# Side-chain replacements in a minibinder against a putative O-methyltransferase

A phenylalanine on a helix of the target, a putative O-methyltransferase, lay amid the hydrophobic side chains of a 70-residue minibinder. All structures and binding effects described here were computed rather than measured.

Target sequence: MMGDPSQLQLIQLLLKATGAKKYLDIGVFTGCSVLAAALALPPDGKVVGLDDCEEYVDIGRPFWKEAGVEHKIDIRIGNALEILDCAIADGQANTFDFVFIDADKKSYDDYYERCLQLVRRNGLIAFDNVLWDGKVYDAEDKSPDTVAIRRMNEKLHKDTRVDISMLTVGDGLTLALRK

Starting binder: DRERRLRYRQFILFLQFLQAAHRGPDFDDDFEALKKFMKELAEEGFFSLTEEELMEIIERFRRAYRRRRR

A model of the two together, with the target as the first chain:
């Protein structure tokens, strides 16, 4: 039942290799990805995390503090789409280096469209769980989450605004580079 | 240093485990395994938090999990 560390290790490598300083995490939960990102960013790096459940986020804070990176982490509790829309309205377009999307699957497309505005040119948007335990390849699986992920994968494949690579690490990770 | 990097990796794995357990059907079984694993790590000095503090964090997670499943 242990999580797969290789996906977050890959993200840490990408943050370091690209010289990223500003990271957005949509779907924080207890903050494993937020912690991994904060550890990989330089001392002046910033992690912004969006989640609607403060109780789960608060579970992670002692570990972020113990690791010495809590000061890099800015958690915003609320409806993620509203927060993203506010960020765009506040002139934050093109300011994020890396975006990680790991929240409700049915909203992946809505998150993507906002993140395309927020991430800088040549920045990365990462989608977690894009294989959905292999269910995206089962045409008979019509469950809402599987359908949503399948549709997102099809859209990304055709989207000329990005260059993509789908990786089989963890439960699948698509990296989309904004042109 | 190397020991510190291993320690922070354990933090990430612990938080990933909570995420996986939340999404899976068998949380009660995983919860007991989690408690045992965390006690072993605390005994080995992987955390500056005490065993008592760690168990309280795990219990807070369990309570939040139970509320959210409804």
């Amino acid at each position: 039942m242990m999580g797969d560390p290789s996906q977050l290790q890959l993200i840490q490598l990408l943050l370091k290799a690209t010289g990223a300083k500003k990271y957005l995490d949509i779907g924080v939960f207890t903050g494993c990805s937020v912690l991994a990102a904060a550890l990989a960013l330089p001392p002046d790096g910033k992690v912004v995390g969006l989640d609607d459940c403060e109780e789960y986020v608060d579970i992670g804070r002692p570990f972020w503090k113990e690791a010495g990176v809590e000061h890099k982490i800015d958690i915003r509790i609320g409806n993620a789409l509203e927060i993203l829309d506010c960020a765009i309205a506040d002139g934050q377009a093109n300011t994020f280096d890396f975006v990680f999307i790991d929240a409700d699957k049915k909203s992946y497309d809505d998150y993507y469209e906002r993140c395309l505005q927020l991430v800088r040119r040549n920045g990365l948007i990462a989608f977690d769980n894009v294989l959905w335990d292999g269910k995206v390849y089962d045409a008979e699986d019509k469950s809402p989450d599987t359908v949503a992920i399948r549709r997102m994968n099809e859209k990304l494949h055709k989207d000329t605004r990005v260059d993509i690579s789908m990786l089989t690490v963890g439960d699948g990770l698509t990296l989309a580079l904004r042109k | 240093d190397r020991e510190r990097r291993l320690r922070y990796r354990q933090f990430i794995l612990f938080l990933q485990f909570l995420q996986a357990a939340h999404r899976g059907p068998d949380f009660d079984d995983d919860f007991e395994a989690l408690k045992k694993f965390m006690k072993e790590l605390a005994e080995e000095g992987f955390f500056s938090l005490t065993e008592e503090e760690l168990m309280e964090i795990i219990e807070r997670f369990r309570r939040a999990y139970r509320r959210r499943r409804r």

That residue, target Phe63, met the binder's helices 1 and 3 and the loop preceding helix 3. Each round modified the baseline, the best design up to that point. Residues belong to the binder unless assigned to the target.

## Round 1: glutamate in place of Asp30, leucine in place of Phe37

These helix 2 replacements were predicted to impair binding and were dropped. Phe37 had rested against target Met2, while Asp30 only grazed target Met1. Leucine may have covered the methionine less well, but the variant could not be placed reliably, and neither replacement was isolated.

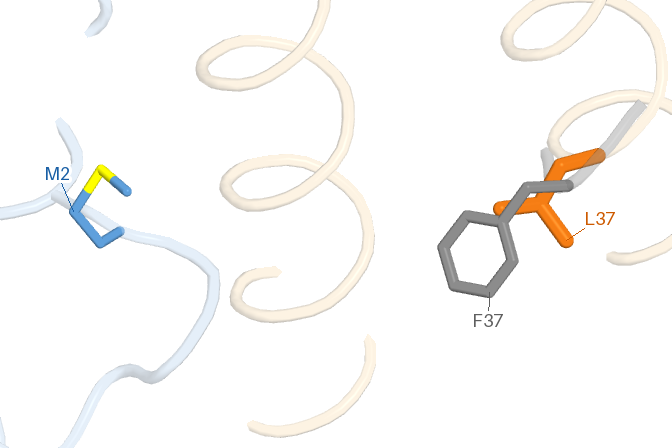
Leucine in place of Phe37 near target Met2, with the old side chain gray, the new one orange and target residues blue. Each close-up shows one of several predicted models, with close polar atoms joined by dashes; the text goes by what most predictions agree on, which may be fewer bonds.

## Round 2: threonine in place of Phe47, histidine in place of Arg68

Computed binding went up, and both replacements entered the baseline. Loop position 47 exchanged contact with target Phe63 for a hydrogen bond to target Glu66. In helix 3, His68 stayed against target Cys53 and Tyr56, hydrogen-bonding to target Glu55 where arginine had formed a salt bridge. Either new bond could have contributed.

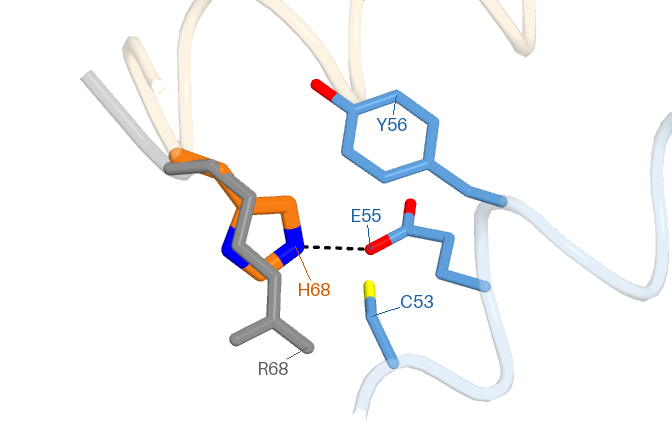
Histidine in place of Arg68, with target Cys53, Glu55 and Tyr56.

## Round 3: lysine in place of Gln19

The calculation favored this helix 1 replacement, which was kept. Lysine preserved glutamine's contact with target Phe29 and added a salt bridge to target Asp102. A hydrocarbon stem ending in a positive charge probably suited this meeting of aromatic and acidic surfaces.

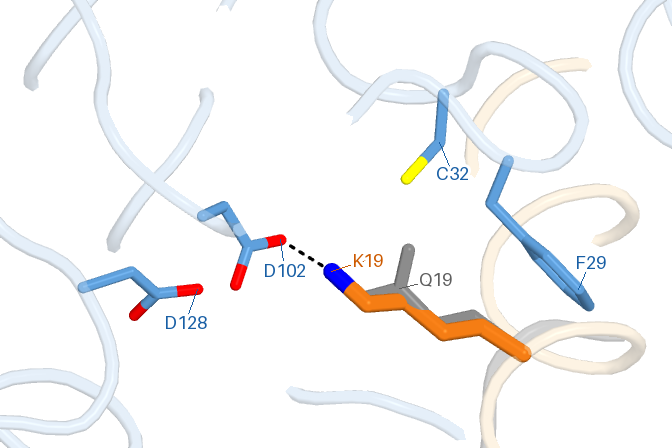
Lysine in place of Gln19, with target Phe29, Cys32, Asp102 and Asp128.

## Round 4: phenylalanine in place of Tyr8, leucine in place of Phe14

Predicted binding was greatly reduced, and this helix 1 pair was rejected. Position 8 still touched target Leu39 and Ala67, but Leu14 lacked the former ring's contact with target Phe63, making it the likelier cause. Elsewhere, Phe17 left target Met2, and Arg23 lost its salt bridge to target Asp102.

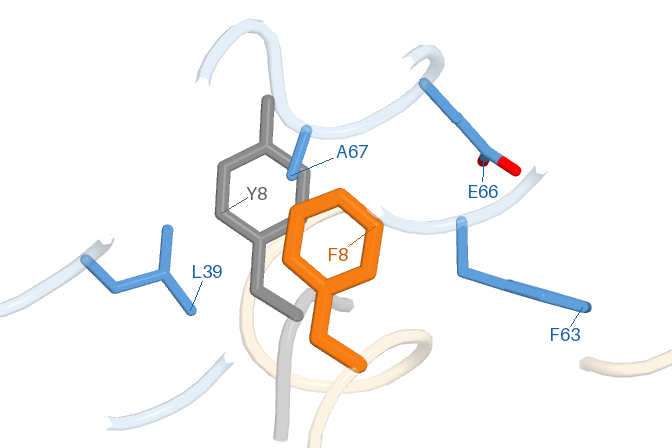
Phenylalanine in place of Tyr8, with target Leu39, Phe63, Glu66 and Ala67.

## Round 5: phenylalanine in place of Tyr8, glutamate in place of Ala33 and Ser48, isoleucine in place of Ala64

Together these were predicted to improve binding, and all were carried forward. The larger Ile64 in helix 3 reached target Ile59 while retaining target Glu55 and Tyr56. Phe8 kept tyrosine's partners, and position 33 in helix 2 remained without steady target contact. In the loop, Glu48 preserved a backbone hydrogen bond to target Glu66 despite bringing like charges together.

Elsewhere, Arg7 gained a salt bridge to target Glu66, Leu49 met target Phe63 and Ile57 met target Ile59, although His68 left target Cys53. Broader hydrophobic contact may explain the gain, but no single replacement could be credited.

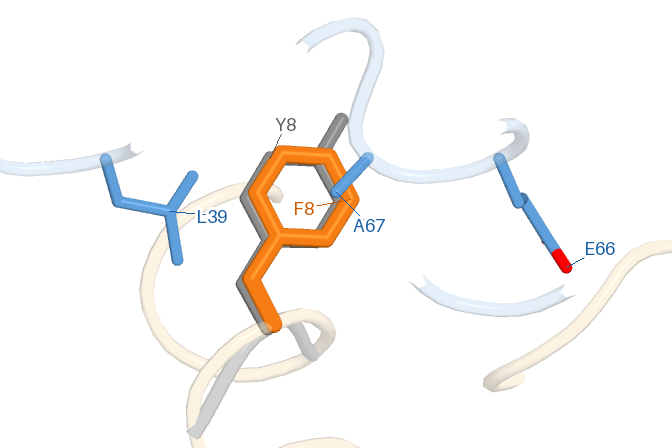
Phenylalanine in place of Tyr8, with target Leu39, Glu66 and Ala67.

## Round 6: glycine in place of Asp29

This helix 2 replacement was predicted to be helpful and joined the baseline. Neither residue steadily touched the target, and Phe61 lost contact with target Ile59, so the contacts did not explain the improvement.

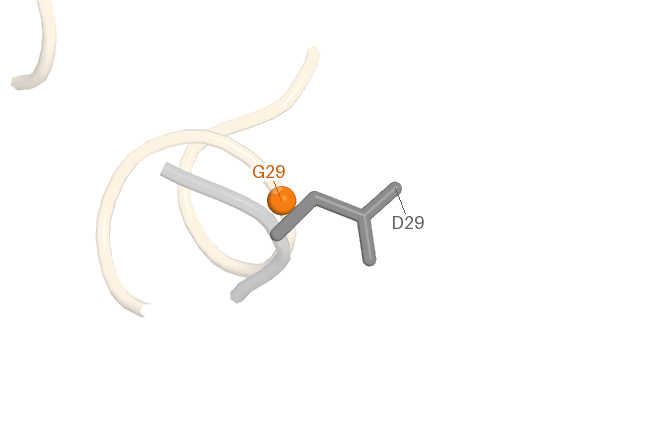
Glycine in place of Asp29, with no target residue near enough to draw.

## Round 7: leucine in place of Phe14

Computed binding went down sharply, so Phe14 stayed. Contact with target Phe63 again vanished, and neighbors in helix 1 also let go: Ile12 left target Ala36, while Leu15 and Gln16 lost hydrogen bonds to target Thr30 and Asp4, respectively. The aromatic ring apparently seated the helix as the smaller leucine could not, which could also account for round 4.

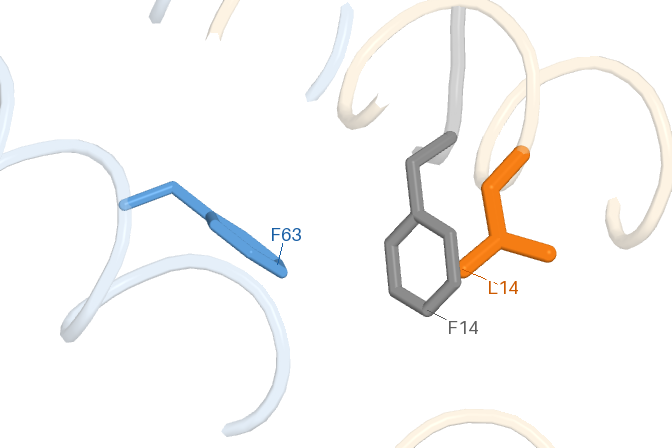
Leucine in place of Phe14, with target Phe63.

## Round 8: isoleucine in place of Leu18, asparagine in place of Lys19

This helix 1 pair was strongly disfavored by the calculation and discarded. Leu18 had touched target Thr30, while Lys19 lay against target Phe29 and by now bridged to both target Asp102 and Asp128. The binder shifted, and neither new residue held steady contact. Asparagine's shorter, uncharged side chain and isoleucine's branching near the backbone were both plausible causes.

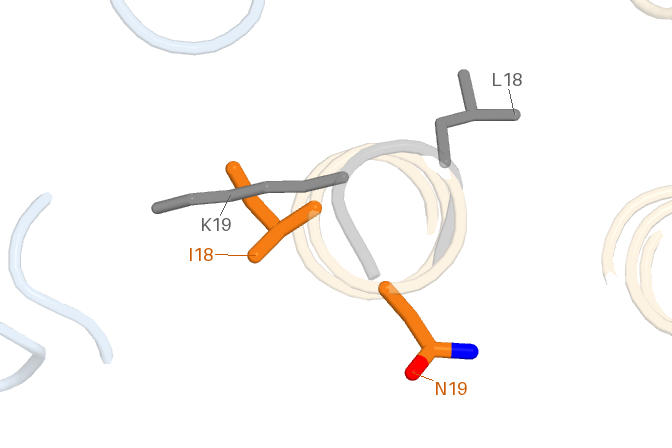
Asparagine in place of Lys19 and isoleucine in place of Leu18, with the old binder overlaid on the new pose and no target residue near enough to draw.

## Round 9: lysine in place of Arg7, glutamine in place of His22, valine in place of Leu49 and Ile57

The set was predicted to be very harmful, and the baseline stood. In helix 1, Arg7 had paired with target Glu66, and His22 had touched target Phe29 and Tyr56. Leu49 and Ile57 had both bordered target Phe63. Smaller valines may have left that ring poorly covered, but no dependable binding arrangement emerged to show this.

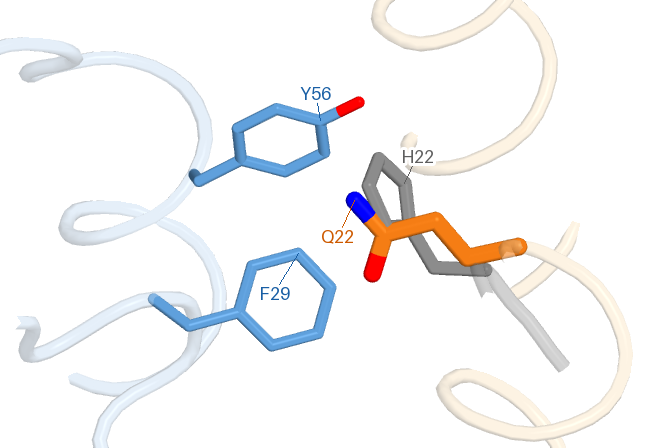
Glutamine in place of His22, with target Phe29 and Tyr56.

## Round 10: lysine in place of Arg7 and Leu49

Predicted binding was again greatly reduced, and neither lysine was kept. The binder's placement was uncertain. Lys7 could in principle still pair with target Glu66, whereas Lys49 put a charge where leucine had met target Phe63. Chemistry therefore pointed toward position 49, though this round did not separate the two.

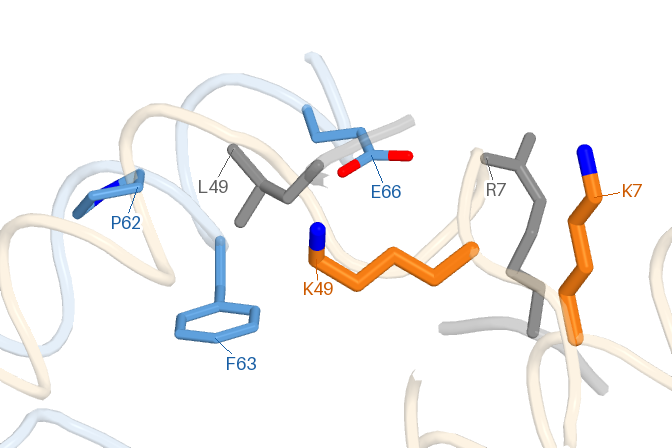
Lysine in place of Leu49 and Arg7, overlaid on the baseline pose, with target Pro62, Phe63 and Glu66.

## Round 11: tryptophan in place of Phe11, valine in place of Phe17, proline in place of Lys19, tyrosine in place of Phe61

The calculation strongly disfavored this combination, which was dropped. The binder moved, and Trp11 merely brushed target Leu35 instead of meeting target Phe63 and Glu66. Val17 lost target Met1 and Met2, while Pro19 gave up lysine's contacts and may have distorted helix 1. In helix 3, Tyr61 retained target Phe29, Thr30 and Tyr56 and added target Ile59, suggesting that the damage lay mainly in helix 1.

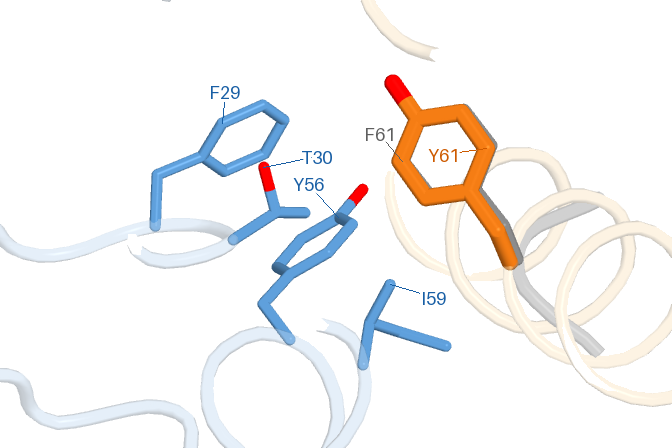
Tyrosine in place of Phe61, with target Phe29, Thr30, Tyr56 and Ile59.

## Round 12: valine in place of Phe11, glutamine in place of Leu15, glycine in place of Ile64, phenylalanine in place of Arg67

Computed binding went down steeply, and none was retained. Phe11 and Leu15 had both contacted target Phe63, Ile64 had covered target Tyr56 and Ile59, and Arg67 in helix 3 had paired with target Glu55. The lost hydrophobic bulk and charge could each have mattered, but the variant had no reliable modelled position.

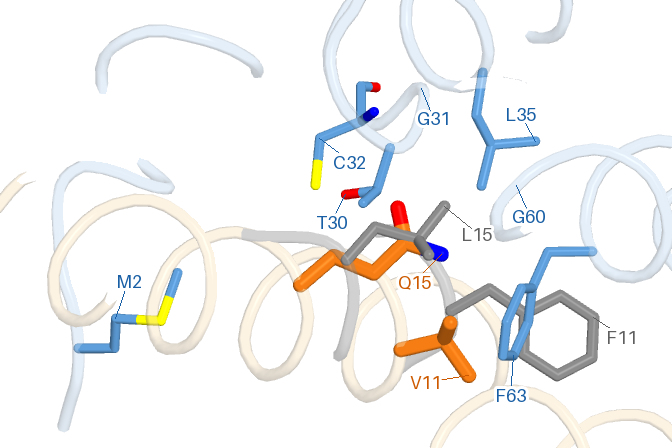
Glutamine in place of Leu15 and valine in place of Phe11, with target residues including Thr30, Cys32, Leu35 and Phe63.

## Round 13: glutamate in place of Arg4, lysine in place of Leu49

These replacements were predicted to impair binding severely and were rejected. No convincing complex emerged. Arg4 in helix 1 had made no steady target contact, so suspicion again fell on the loss of leucine beside target Phe63.

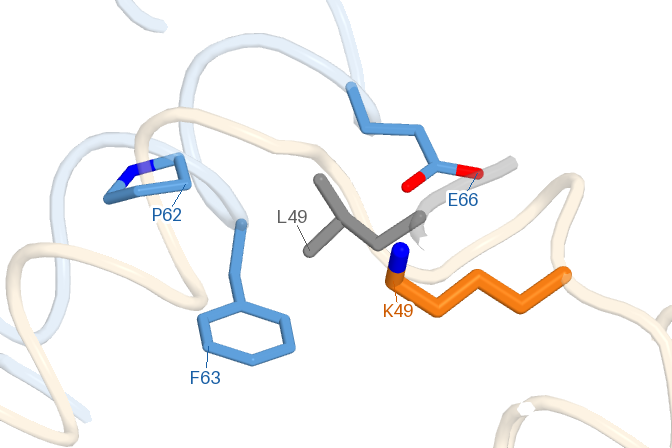
Lysine in place of Leu49, overlaid on the baseline pose, with target Pro62, Phe63 and Glu66.

## Round 14: methionine in place of Leu13

Predicted binding was reduced, and leucine remained in helix 1. Methionine kept target Pro5 but traded target Met2 for Met1. Elsewhere, Phe61 regained target Ile59, while Arg23 lost its salt bridge to target Asp102. The more compact leucine may have fitted the target's N-terminal segment better.

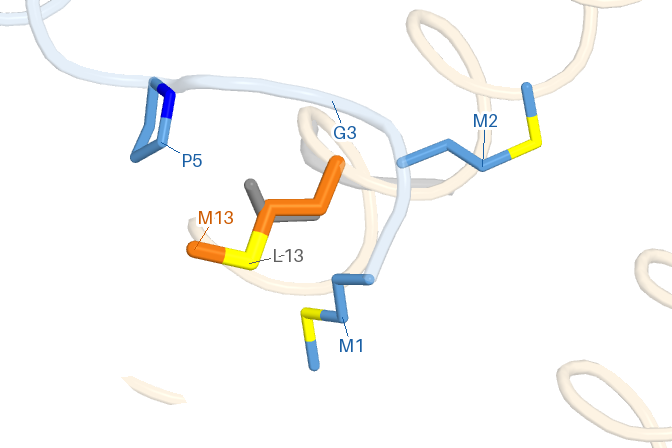
Methionine in place of Leu13, with target Met1, Met2, Gly3 and Pro5.

## Round 15: lysine in place of Leu49

Alone, this loop replacement was predicted to be very harmful and was not adopted. Lys49 made no steady target contact, and the binder shifted, separating Phe14 from target Phe63 and Phe8 from target Leu39. A charged side chain probably could not substitute for leucine against target Phe63, an effect that could also explain rounds 10 and 13.

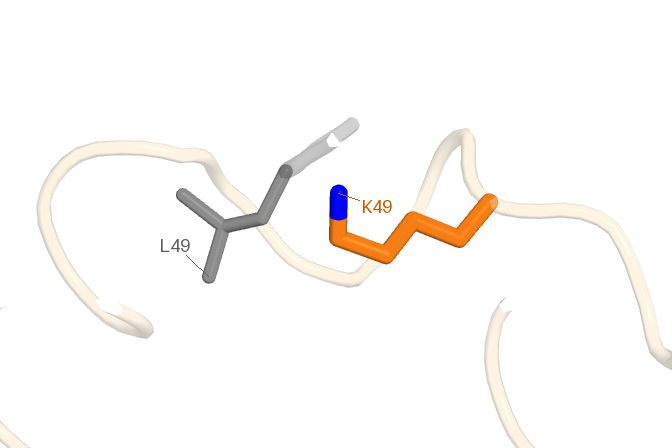
Lysine in place of Leu49, with the old binder overlaid on the new pose and no target residue near enough to draw.

## The resulting design and the target's preferences

The best design was the baseline set in round 6, with predicted binding greatly improved over the start. It carried Phe8, Lys19, Gly29, Glu33, Thr47, Glu48, Ile64 and His68.

Final binder: DRERRLRFRQFILFLQFLKAAHRGPDFDGDFEELKKFMKELAEEGFTELTEEELMEIIERFRRIYRRHRR

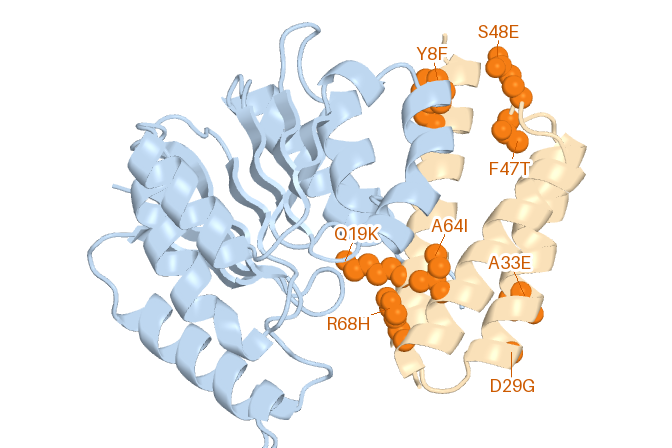
The final complex, with the target pale blue, the binder pale orange and side chains differing from the start as orange spheres.

The predictions favored a hydrophobic enclosure around target Phe63. Single replacements supported an aromatic ring at position 14 and a nonpolar leucine at 49, with Phe11, Leu15, Leu54 and Ile57 completing the enclosure. They also favored lysine at 19, reaching past target Phe29 to the acidic target Asp102 and Asp128, and leucine over methionine at 13. The preference for Gly29 remained unexplained.

Hydrogen bonding from Thr47 to target Glu66 and added bulk at 64 beside target Ile59 were favored only within combinations. The calculations argued against leucine at 14, lysine at 49, and sets of replacements that stripped helix 1 of its hydrophobic contacts and salt bridges.